# Shaping a minibinder against a Paenibacillus DUF3898 protein

The starting design is a helical minibinder of 94 residues, set against a DUF3898 domain-containing protein from Paenibacillus.

Target sequence: MAWKTIFESEQLTLVVDQEKSSVMLETSSGGYRPRYVTLHWTPKELDTVIEALHKAKRELAGGNSGE

Starting design: SIKEKVKELLGIVAEEPPSDSDVGAILDIRISRLSKLIAAGSPISISAAISLAEQLRDLIENNRGKFSEENVERFLNLLDEILRELRRERRRHQ

Structure prediction before any mutation:
């Protein structure tokens, strides 16, 4: 198989396809009738998403200072 | 058992991946998710499993040309068996 699942949770699954040099993310809305959205990322797009997630984490750490 | 049938679905994808690797990956993701929903066994999880199995049927039907006809029939038969059992399970929670 060309793809490999590298992370699984109720909310999302992350898959790498080395042959296509792409990442697939599938999300689940949960609940009784979940809806699924599948996103495909190039390595460059993945880098952008990683940076956005790091930024979100930094924002959360700054918000915790108000406790 | 339902768990054995879901393992068989995963096995088909692994043994003979579809000609479109994106379809194969989506199948693998969703069948794995189906397995976890069945294992959780709550009314919400069973309802979600039914919805997902129905969506898997649609995915197979929409991608018939990417599989052998033998494997399409195997997928659909297994999914129909899984759906019948899940719907029976849902009724027991009502």
């Amino acid at each position: 198989m060309a793809w490999k699942t590298i992370f699984e949770s109720e909310q999302l699954t992350l898959v790498v396809d080395q042959e296509k040099s792409s990442v697939m993310l599938e999300t689940s809305s949960g609940g009784y009738r979940p809806r699924y959205v599948t996103l495909h990322w190039t390595p460059k797009e993945l880098d952008t998403v990683i940076e956005a997630l790091h930024k979100a984490k930094r924002e959360l750490a700054g918000g915790n200072s108000g406790e | 058992s339902i768990k054995e049938k879901v393992k068989e679905l995963l096995g088909i994808v692994a043994e003979e991946p579809p000609s479109d690797s994106d379809v194969g990956a989506i199948l693998d993701i969703r069948i794995s998710r189906l397995s976890k929903l069945i294992a959780a066994g709550s009314p919400i999880s069973i309802s979600a499993a039914i919805s997902l199995a129905e969506q898997l049927r649609d995915l197979i039907e929409n991608n018939r040309g990417k599989f052998s006809e033998e494997n399409v029939e195997r997928f659909l038969n297994l999914l129909d068996e899984i759906l019948r059992e899940l719907r029976r399970e849902r009724r027991r929670h009502q």

The binder's helix 2 lies across the target's strands, from Trp3 and Met24 to Glu26 and Tyr36. Helix 1 and the loop after it also reach Trp3, while helix 3 meets the target loop running from Gly31 to Pro34. Every structure here, and every gain, loss or tie, is computed rather than measured.

Each mutant is built on the running best, initially the starting design, and compared with it. Mutations always refer to the binder.

## Helix 1 and the patch around target Trp3

Gly11, in helix 1, has no lasting contact with the target. Does Gly11Ser strengthen or weaken the complex?

Prediction: it does neither. Serine makes no steady contact either, and although binder Pro17 loses its packing on target Trp3, the mutant comes out about level and is set aside.

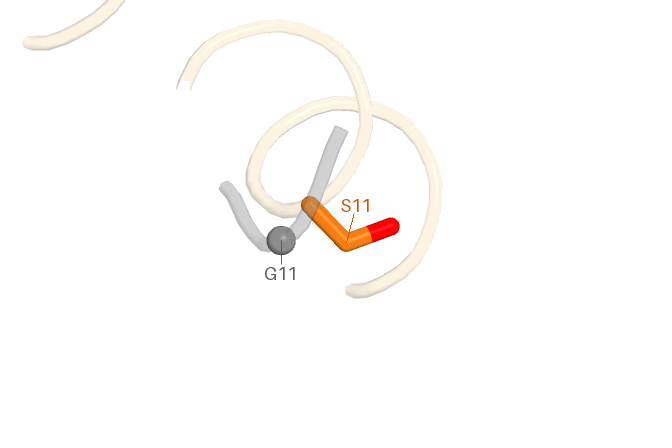
Gly11Ser, with the old side chain gray and the new one orange; target residues, blue in these close-ups, are too distant to be drawn here. Here and below, any dashes link polar atoms that lie close in one sampled model; the text goes by what most predictions agree on, which may be fewer bonds.

In helix 2, Ala25 rests on target Trp3 and Met24, while Asp28 packs against Trp3 and hydrogen-bonds to it. Would Ala25Tyr with Asp28Gln improve on the running best?

Prediction: no, it is a long step backward, with no reliable bound arrangement. Tyrosine may be too bulky for alanine's space, but the two mutations cannot be judged separately.

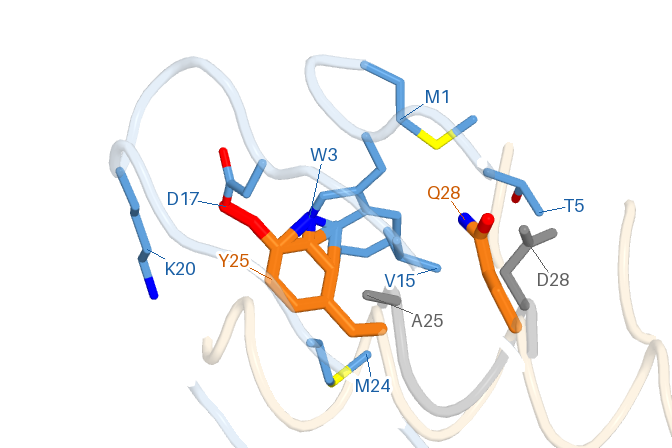
Ala25Tyr and Asp28Gln near target Trp3, Val15, Asp17 and Met24.

Ala14, in helix 1, only grazes target Met1. What is Ala14Tyr likely to do to binding?

Prediction: likely enhance it. The tyrosine packs against Met1, its ring probably supplying nonpolar surface where alanine falls short. This mutant becomes the running best.

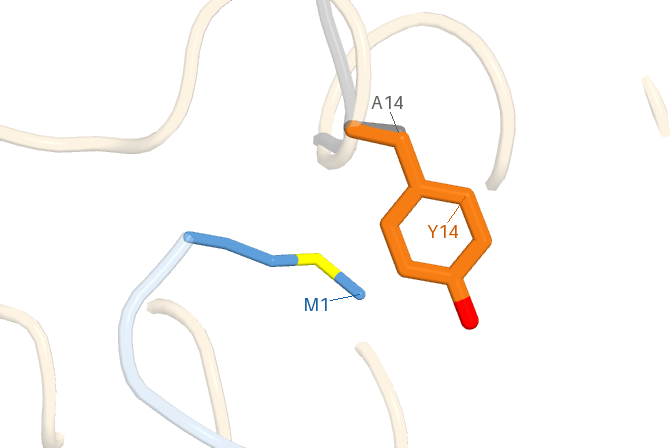
Ala14Tyr beside target Met1.

## Around the target's loop and Tyr36

In helix 3, Ile44 lies against target Gly31 and Tyr32, and Leu52 against target Tyr36. Does Ile44Lys with Leu52Ser strengthen or weaken the complex?

Prediction: it strengthens it, and both mutations carry forward. Lys44 keeps the same packing partners, as its long hydrocarbon stem allows. Ser52 hydrogen-bonds to Tyr36, and binder Arg30 now packs on that ring too. A better fit around Tyr36 is plausible, though neither mutation can take the credit alone.

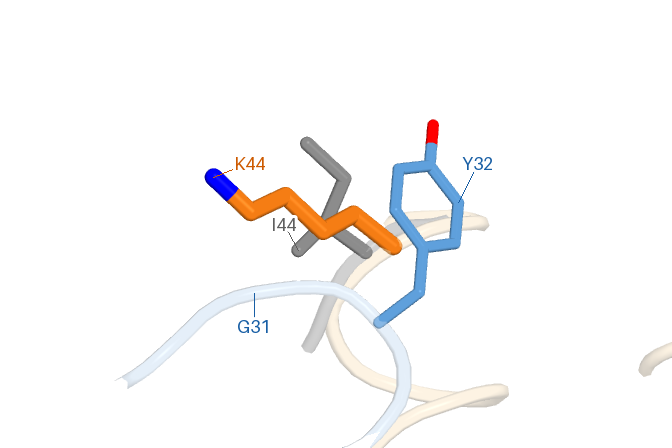
Ile44Lys beside target Gly31 and Tyr32.

Ser51, also in helix 3, sits against the target's Arg33. Is Ser51Asn an improvement on the running best?

Prediction: no, it is far worse. Asparagine keeps that contact and adds a hydrogen bond to the backbone of target Tyr32, but binder Ser47 loses its bond to that backbone, and Ser52 its bond to Tyr36. The larger side chain seems to disturb more than it contributes.

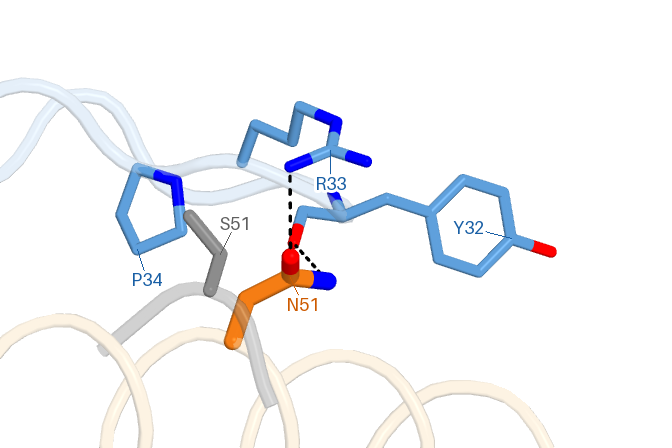
Ser51Asn near target Tyr32, Arg33 and Pro34.

From helix 2, Arg30 forms a salt bridge with target Glu26 and packs against both Glu26 and Tyr36. What is Arg30Ala likely to do to binding?

Prediction: likely diminish it severely. The binder no longer settles into a convincing position, presumably because alanine offers neither the charge nor the reach of arginine.

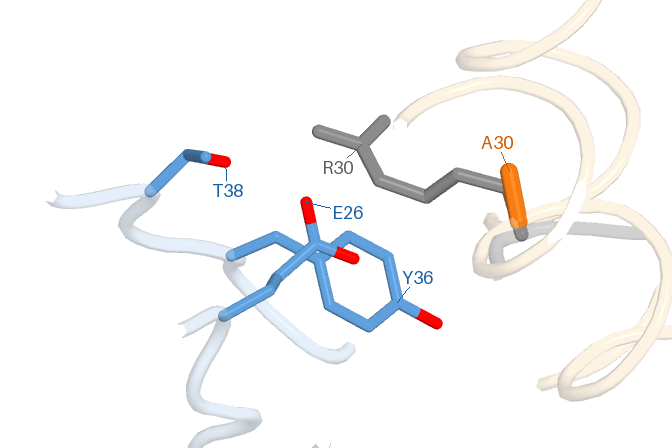
Arg30Ala laid onto the earlier design's pose, with target Glu26, Tyr36 and Thr38.

Ala48, in helix 3, touches target Pro34 and shares a backbone-to-backbone hydrogen bond with Tyr32. Does Ala48Leu strengthen or weaken the complex?

Prediction: it weakens it greatly. Leucine only skims the loop, and the backbone bond disappears. Binder Lys44 comes away from Gly31 and Tyr32, and Ile26 from Thr38. Backbones must approach closely to bond, and leucine probably holds them apart.

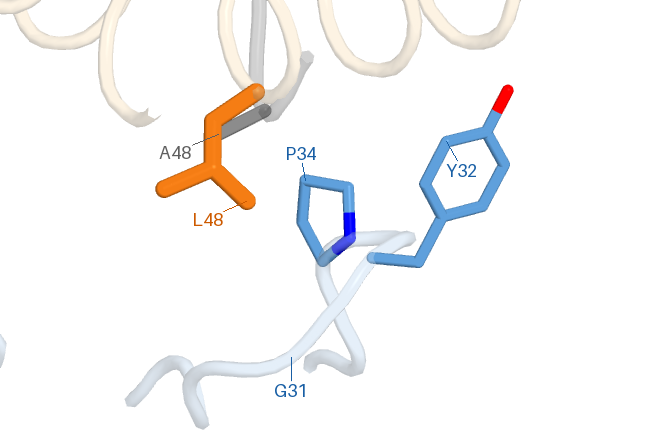
Ala48Leu facing target Gly31, Tyr32 and Pro34.

## The strand-facing side of helix 2 and the surrounding scaffold

Ile29, in the middle of helix 2, packs on target Thr13, Val15 and Glu26. Would Ile29Val improve on the running best?

Prediction: yes, and it becomes the new running best. Valine keeps Thr13 and Glu26 but gives up Val15, while binder Asp22 shifts its packing from Met24 to His40. Removing one carbon may let the helix sit more comfortably, though the contacts alone do not explain the gain.

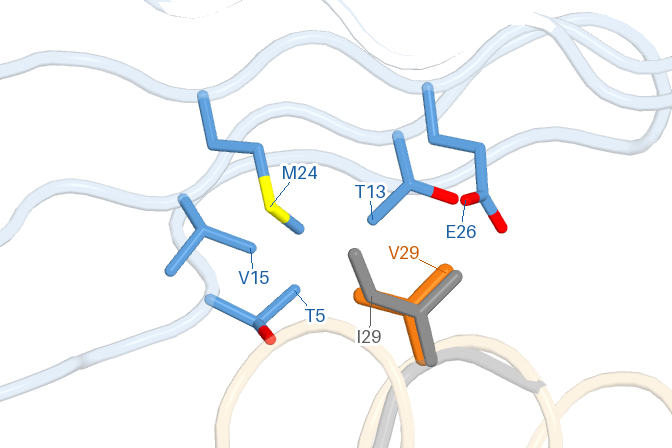
Ile29Val among target Thr13, Val15, Met24 and Glu26.

Leu9, in helix 1, has no regular partner on the target. Asp22, early in helix 2, forms a salt bridge with target Lys20 and touches His40, but lies near the like charge of Asp17. What are Leu9Ala and Asp22Gln together likely to do to binding?

Prediction: likely nothing, so neither is kept. Ala9 remains out of contact, Gln22 packs on Lys20 and His40, and binder Ser21 loses its hydrogen bond to Lys20. Removing the charge gives up an attraction and a repulsion, which may roughly cancel.

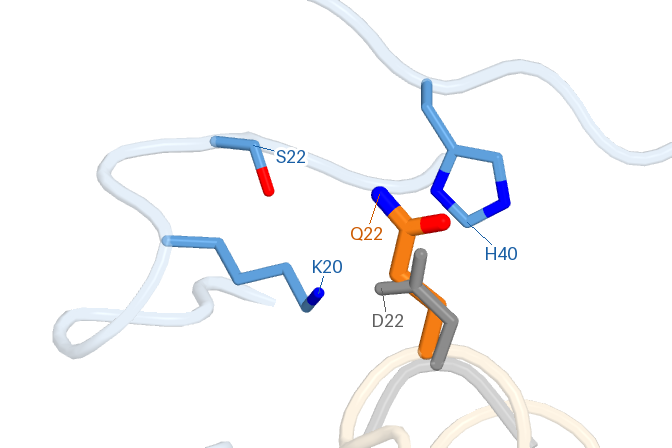
Asp22Gln with target Lys20, Ser22 and His40.

Asn77, in helix 4, makes no sustained contact with the target. Does Asn77Ser strengthen or weaken the complex?

Prediction: it does neither, and the running best stands. Serine is also off the interface. The salt bridge from binder Arg33 to target Glu26 drops out, with no evident cause or cost.

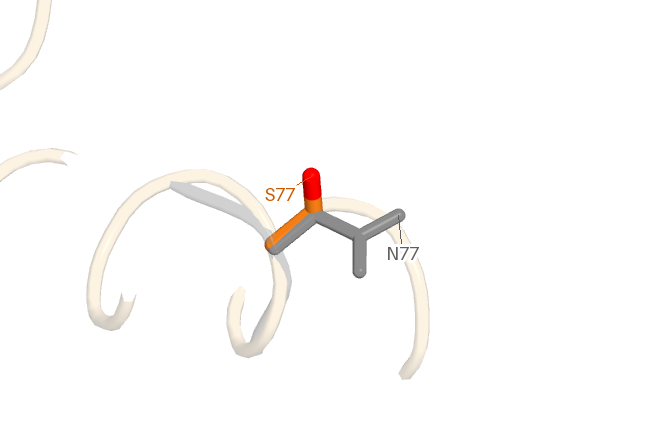
Asn77Ser, with no target residue near enough to be drawn.

Asp22 still pairs with target Lys20, and Val29 rests on Thr13 and Glu26. Is Asp22Tyr with Val29Asn an improvement on the running best?

Prediction: no, a step backward. Tyr22 packs on target Lys20, Ser22 and His40 and hydrogen-bonds to Ser22, while Asn29 bonds to Thr13 and Glu26. Binder Arg33 gains a bond to the backbone of Ser9 but loses its salt bridge and backbone bond to Glu26, and Ser21 loses its bond to Lys20. The new polar contacts apparently fail to repay those lost.

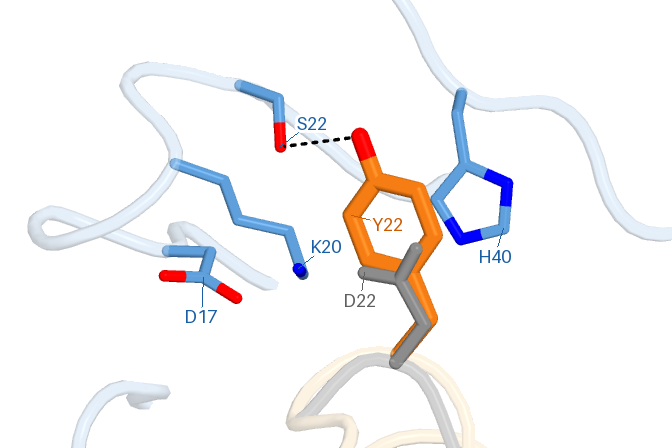
Asp22Tyr near target Asp17, Lys20, Ser22 and His40.

Consider Asp22 by itself, between target Lys20, Asp17 and His40. What is Asp22Met likely to do to binding?

Prediction: likely diminish it sharply. Methionine packs on Lys20 and His40, and binder Val29 picks up Met24, but the salt bridge and Ser21's bond to Lys20 are gone. The glutamine mutant loses both and stays level, so the likelier trouble is a nonpolar side chain in polar surroundings.

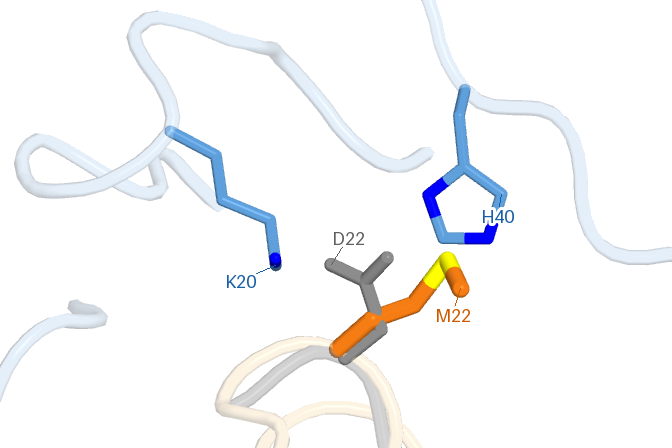
Asp22Met beside target Lys20 and His40.

Arg30 reaches across target Glu26 and Tyr36, pairing its charge with the glutamate. Does Arg30Asn strengthen or weaken the complex?

Prediction: it weakens it drastically, leaving no dependable docked structure. Asparagine is polar but short and neutral. Taken with the alanine mutant, this suggests that the position needs length, positive charge or both.

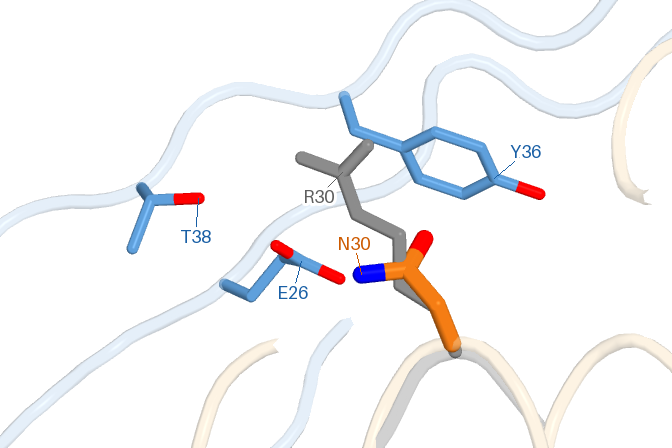
Arg30Asn laid onto the earlier design's pose, with target Glu26, Tyr36 and Thr38.

Farther along helix 2, Lys36 forms a salt bridge with target Glu8. Would Lys36Tyr improve on the running best?

Prediction: no, it is worse. The tyrosine merely brushes target Glu10. This acidic edge seems to favor a positive charge and to offer a ring little to rest on.

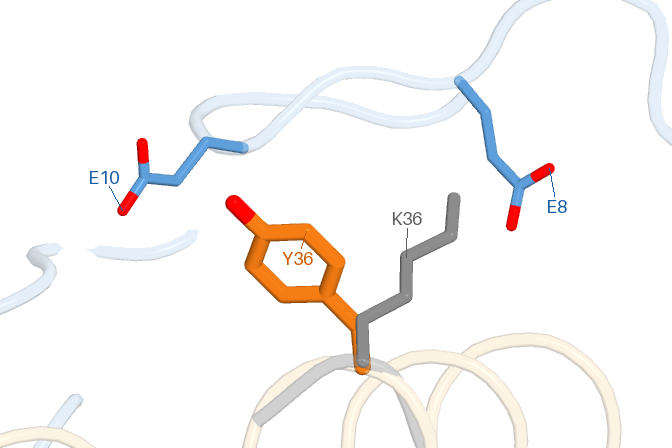
Lys36Tyr near target Glu8 and Glu10.

Return to Asp22 and its salt bridge with target Lys20, this time leaving Val29 in place. What is Asp22Tyr alone likely to do to binding?

Prediction: likely diminish it. Tyrosine packs on Lys20 and His40 and bonds to target Ser22, while binder Ser21 again loses its bond to Lys20. That new bond may explain why tyrosine costs less than methionine. Since tyrosine is harmful by itself, the earlier double mutant says little about Asn29.

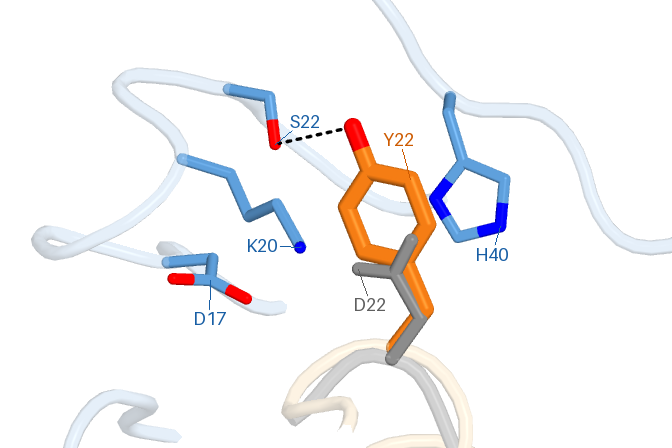
Asp22Tyr with target Asp17, Lys20, Ser22 and His40.

The binder's Arg33, in helix 2, hydrogen-bonds to target Thr13 and to the backbones of Glu10 and Glu26. It also forms a salt bridge with Glu26 and packs on Tyr36. Does Arg33His strengthen or weaken the complex?

Prediction: it weakens it. Histidine packs on target Pro34 and Tyr36 and bonds to the latter, but arginine's polar network is lost, along with binder Ser47's bond to the Tyr32 backbone. A short, mostly neutral ring probably cannot span the same partners.

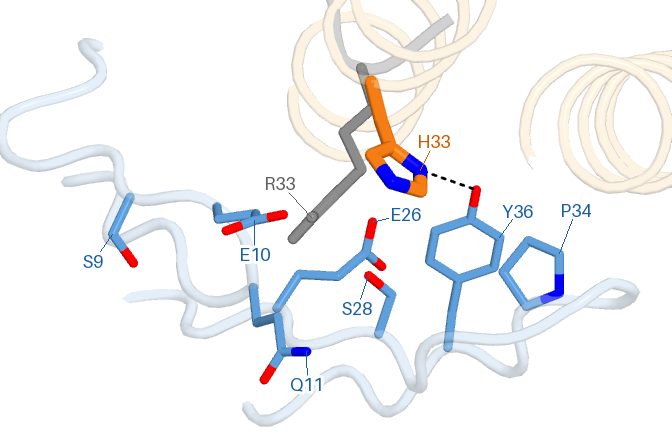
Arg33His among target Glu10, Glu26, Pro34 and Tyr36.

## Along helix 3 and across to helix 2

Pro43, at the start of helix 3, has only a glancing contact with target Tyr32. Is Pro43Asp an improvement on the running best?

Prediction: no, it is roughly equal and is not kept. Aspartate stays just as peripheral, and both residues generally suit the first turn of a helix.

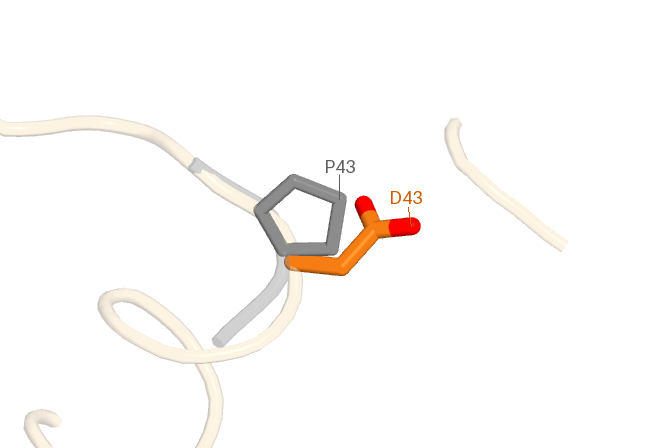
Pro43Asp, with no target residue close enough to appear.

Ser52 hydrogen-bonds to target Tyr36. What is Ser52Asn likely to do to binding?

Prediction: likely nothing, so serine stays. Asparagine preserves the bond, though binder Ser51 slips off target Arg33. Either small polar side chain appears to serve here.

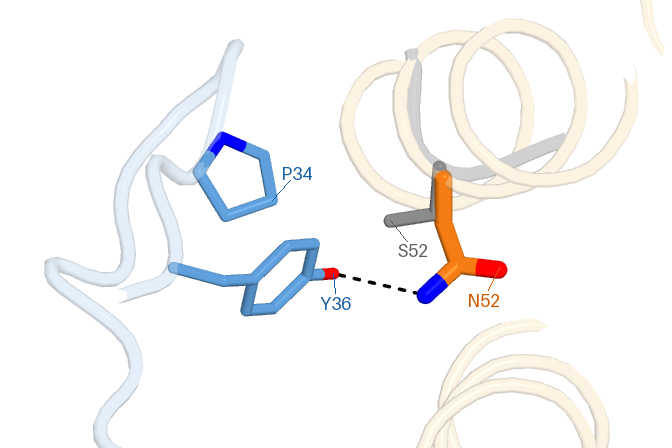
Ser52Asn beside target Pro34 and Tyr36.

Asp28, in helix 2, bonds to and packs on target Trp3, while Ser51, in helix 3, touches target Arg33. Does Asp28Pro with Ser51Pro strengthen or weaken the complex?

Prediction: it weakens it badly, and no credible binding position emerges. Proline lacks the backbone amide hydrogen that holds a helix together, so either mutation could distort a contact helix.

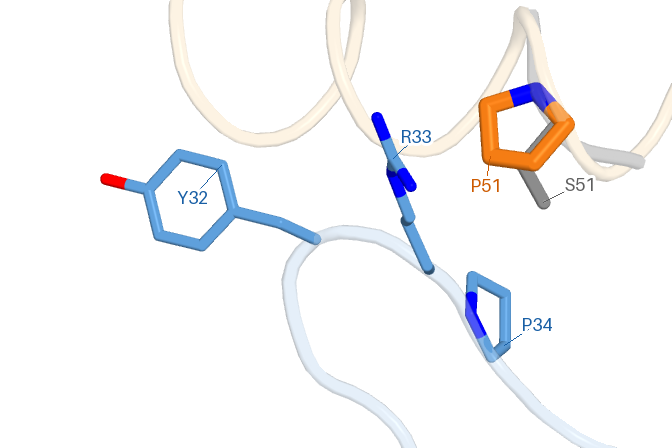
Ser51Pro laid onto the earlier design's pose, near target Tyr32, Arg33 and Pro34.

## What this target wants

The best design overall carries Ala14Tyr, Ile29Val, Ile44Lys and Leu52Ser. It is predicted to be far better than the start, with a confidently modelled interface.

Final design: SIKEKVKELLGIVYEEPPSDSDVGAILDVRISRLSKLIAAGSPKSISAAISSAEQLRDLIENNRGKFSEENVERFLNLLDEILRELRRERRRHQ

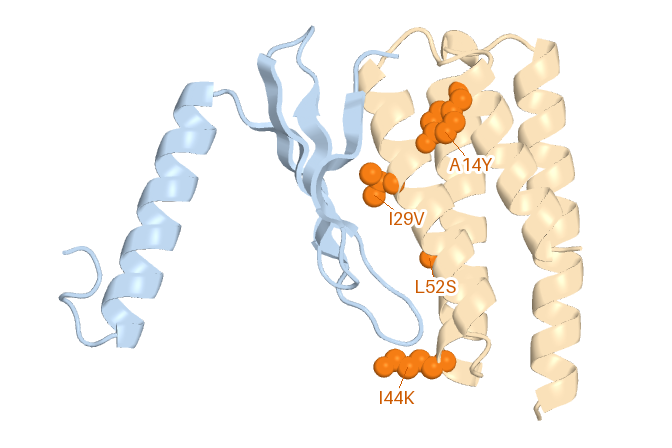
The whole final complex, with the target pale blue, the binder pale orange and the side chains that differ from the start as orange spheres.

The predictions favor long, positive side chains on helix 2, facing the target's glutamates. Binder Arg30, against Glu26 and Tyr36, looks especially hard to replace, supported by Arg33 in its hydrogen-bond network and Lys36 opposite Glu8. Position 22 does best with aspartate, or perhaps glutamine, near target Lys20.

Where the chains approach closely, the predictions favor compact residues: valine at binder position 29, and alanine at 48 and serine at 51 against the target's loop. A small polar residue at 52 can bond to target Tyr36, and is favored in combination with Lys44. At the rim, Tyr14 has room to pack on target Met1. Ala25 and Asp28 are sensible to retain against target Trp3, although they are only changed in double mutants.

The changes to avoid, on these predictions, are added bulk at 48 or 51, methionine or tyrosine at 22, short or neutral replacements for the basic residues at 30, 33 and 36, and probably proline within the contact helices.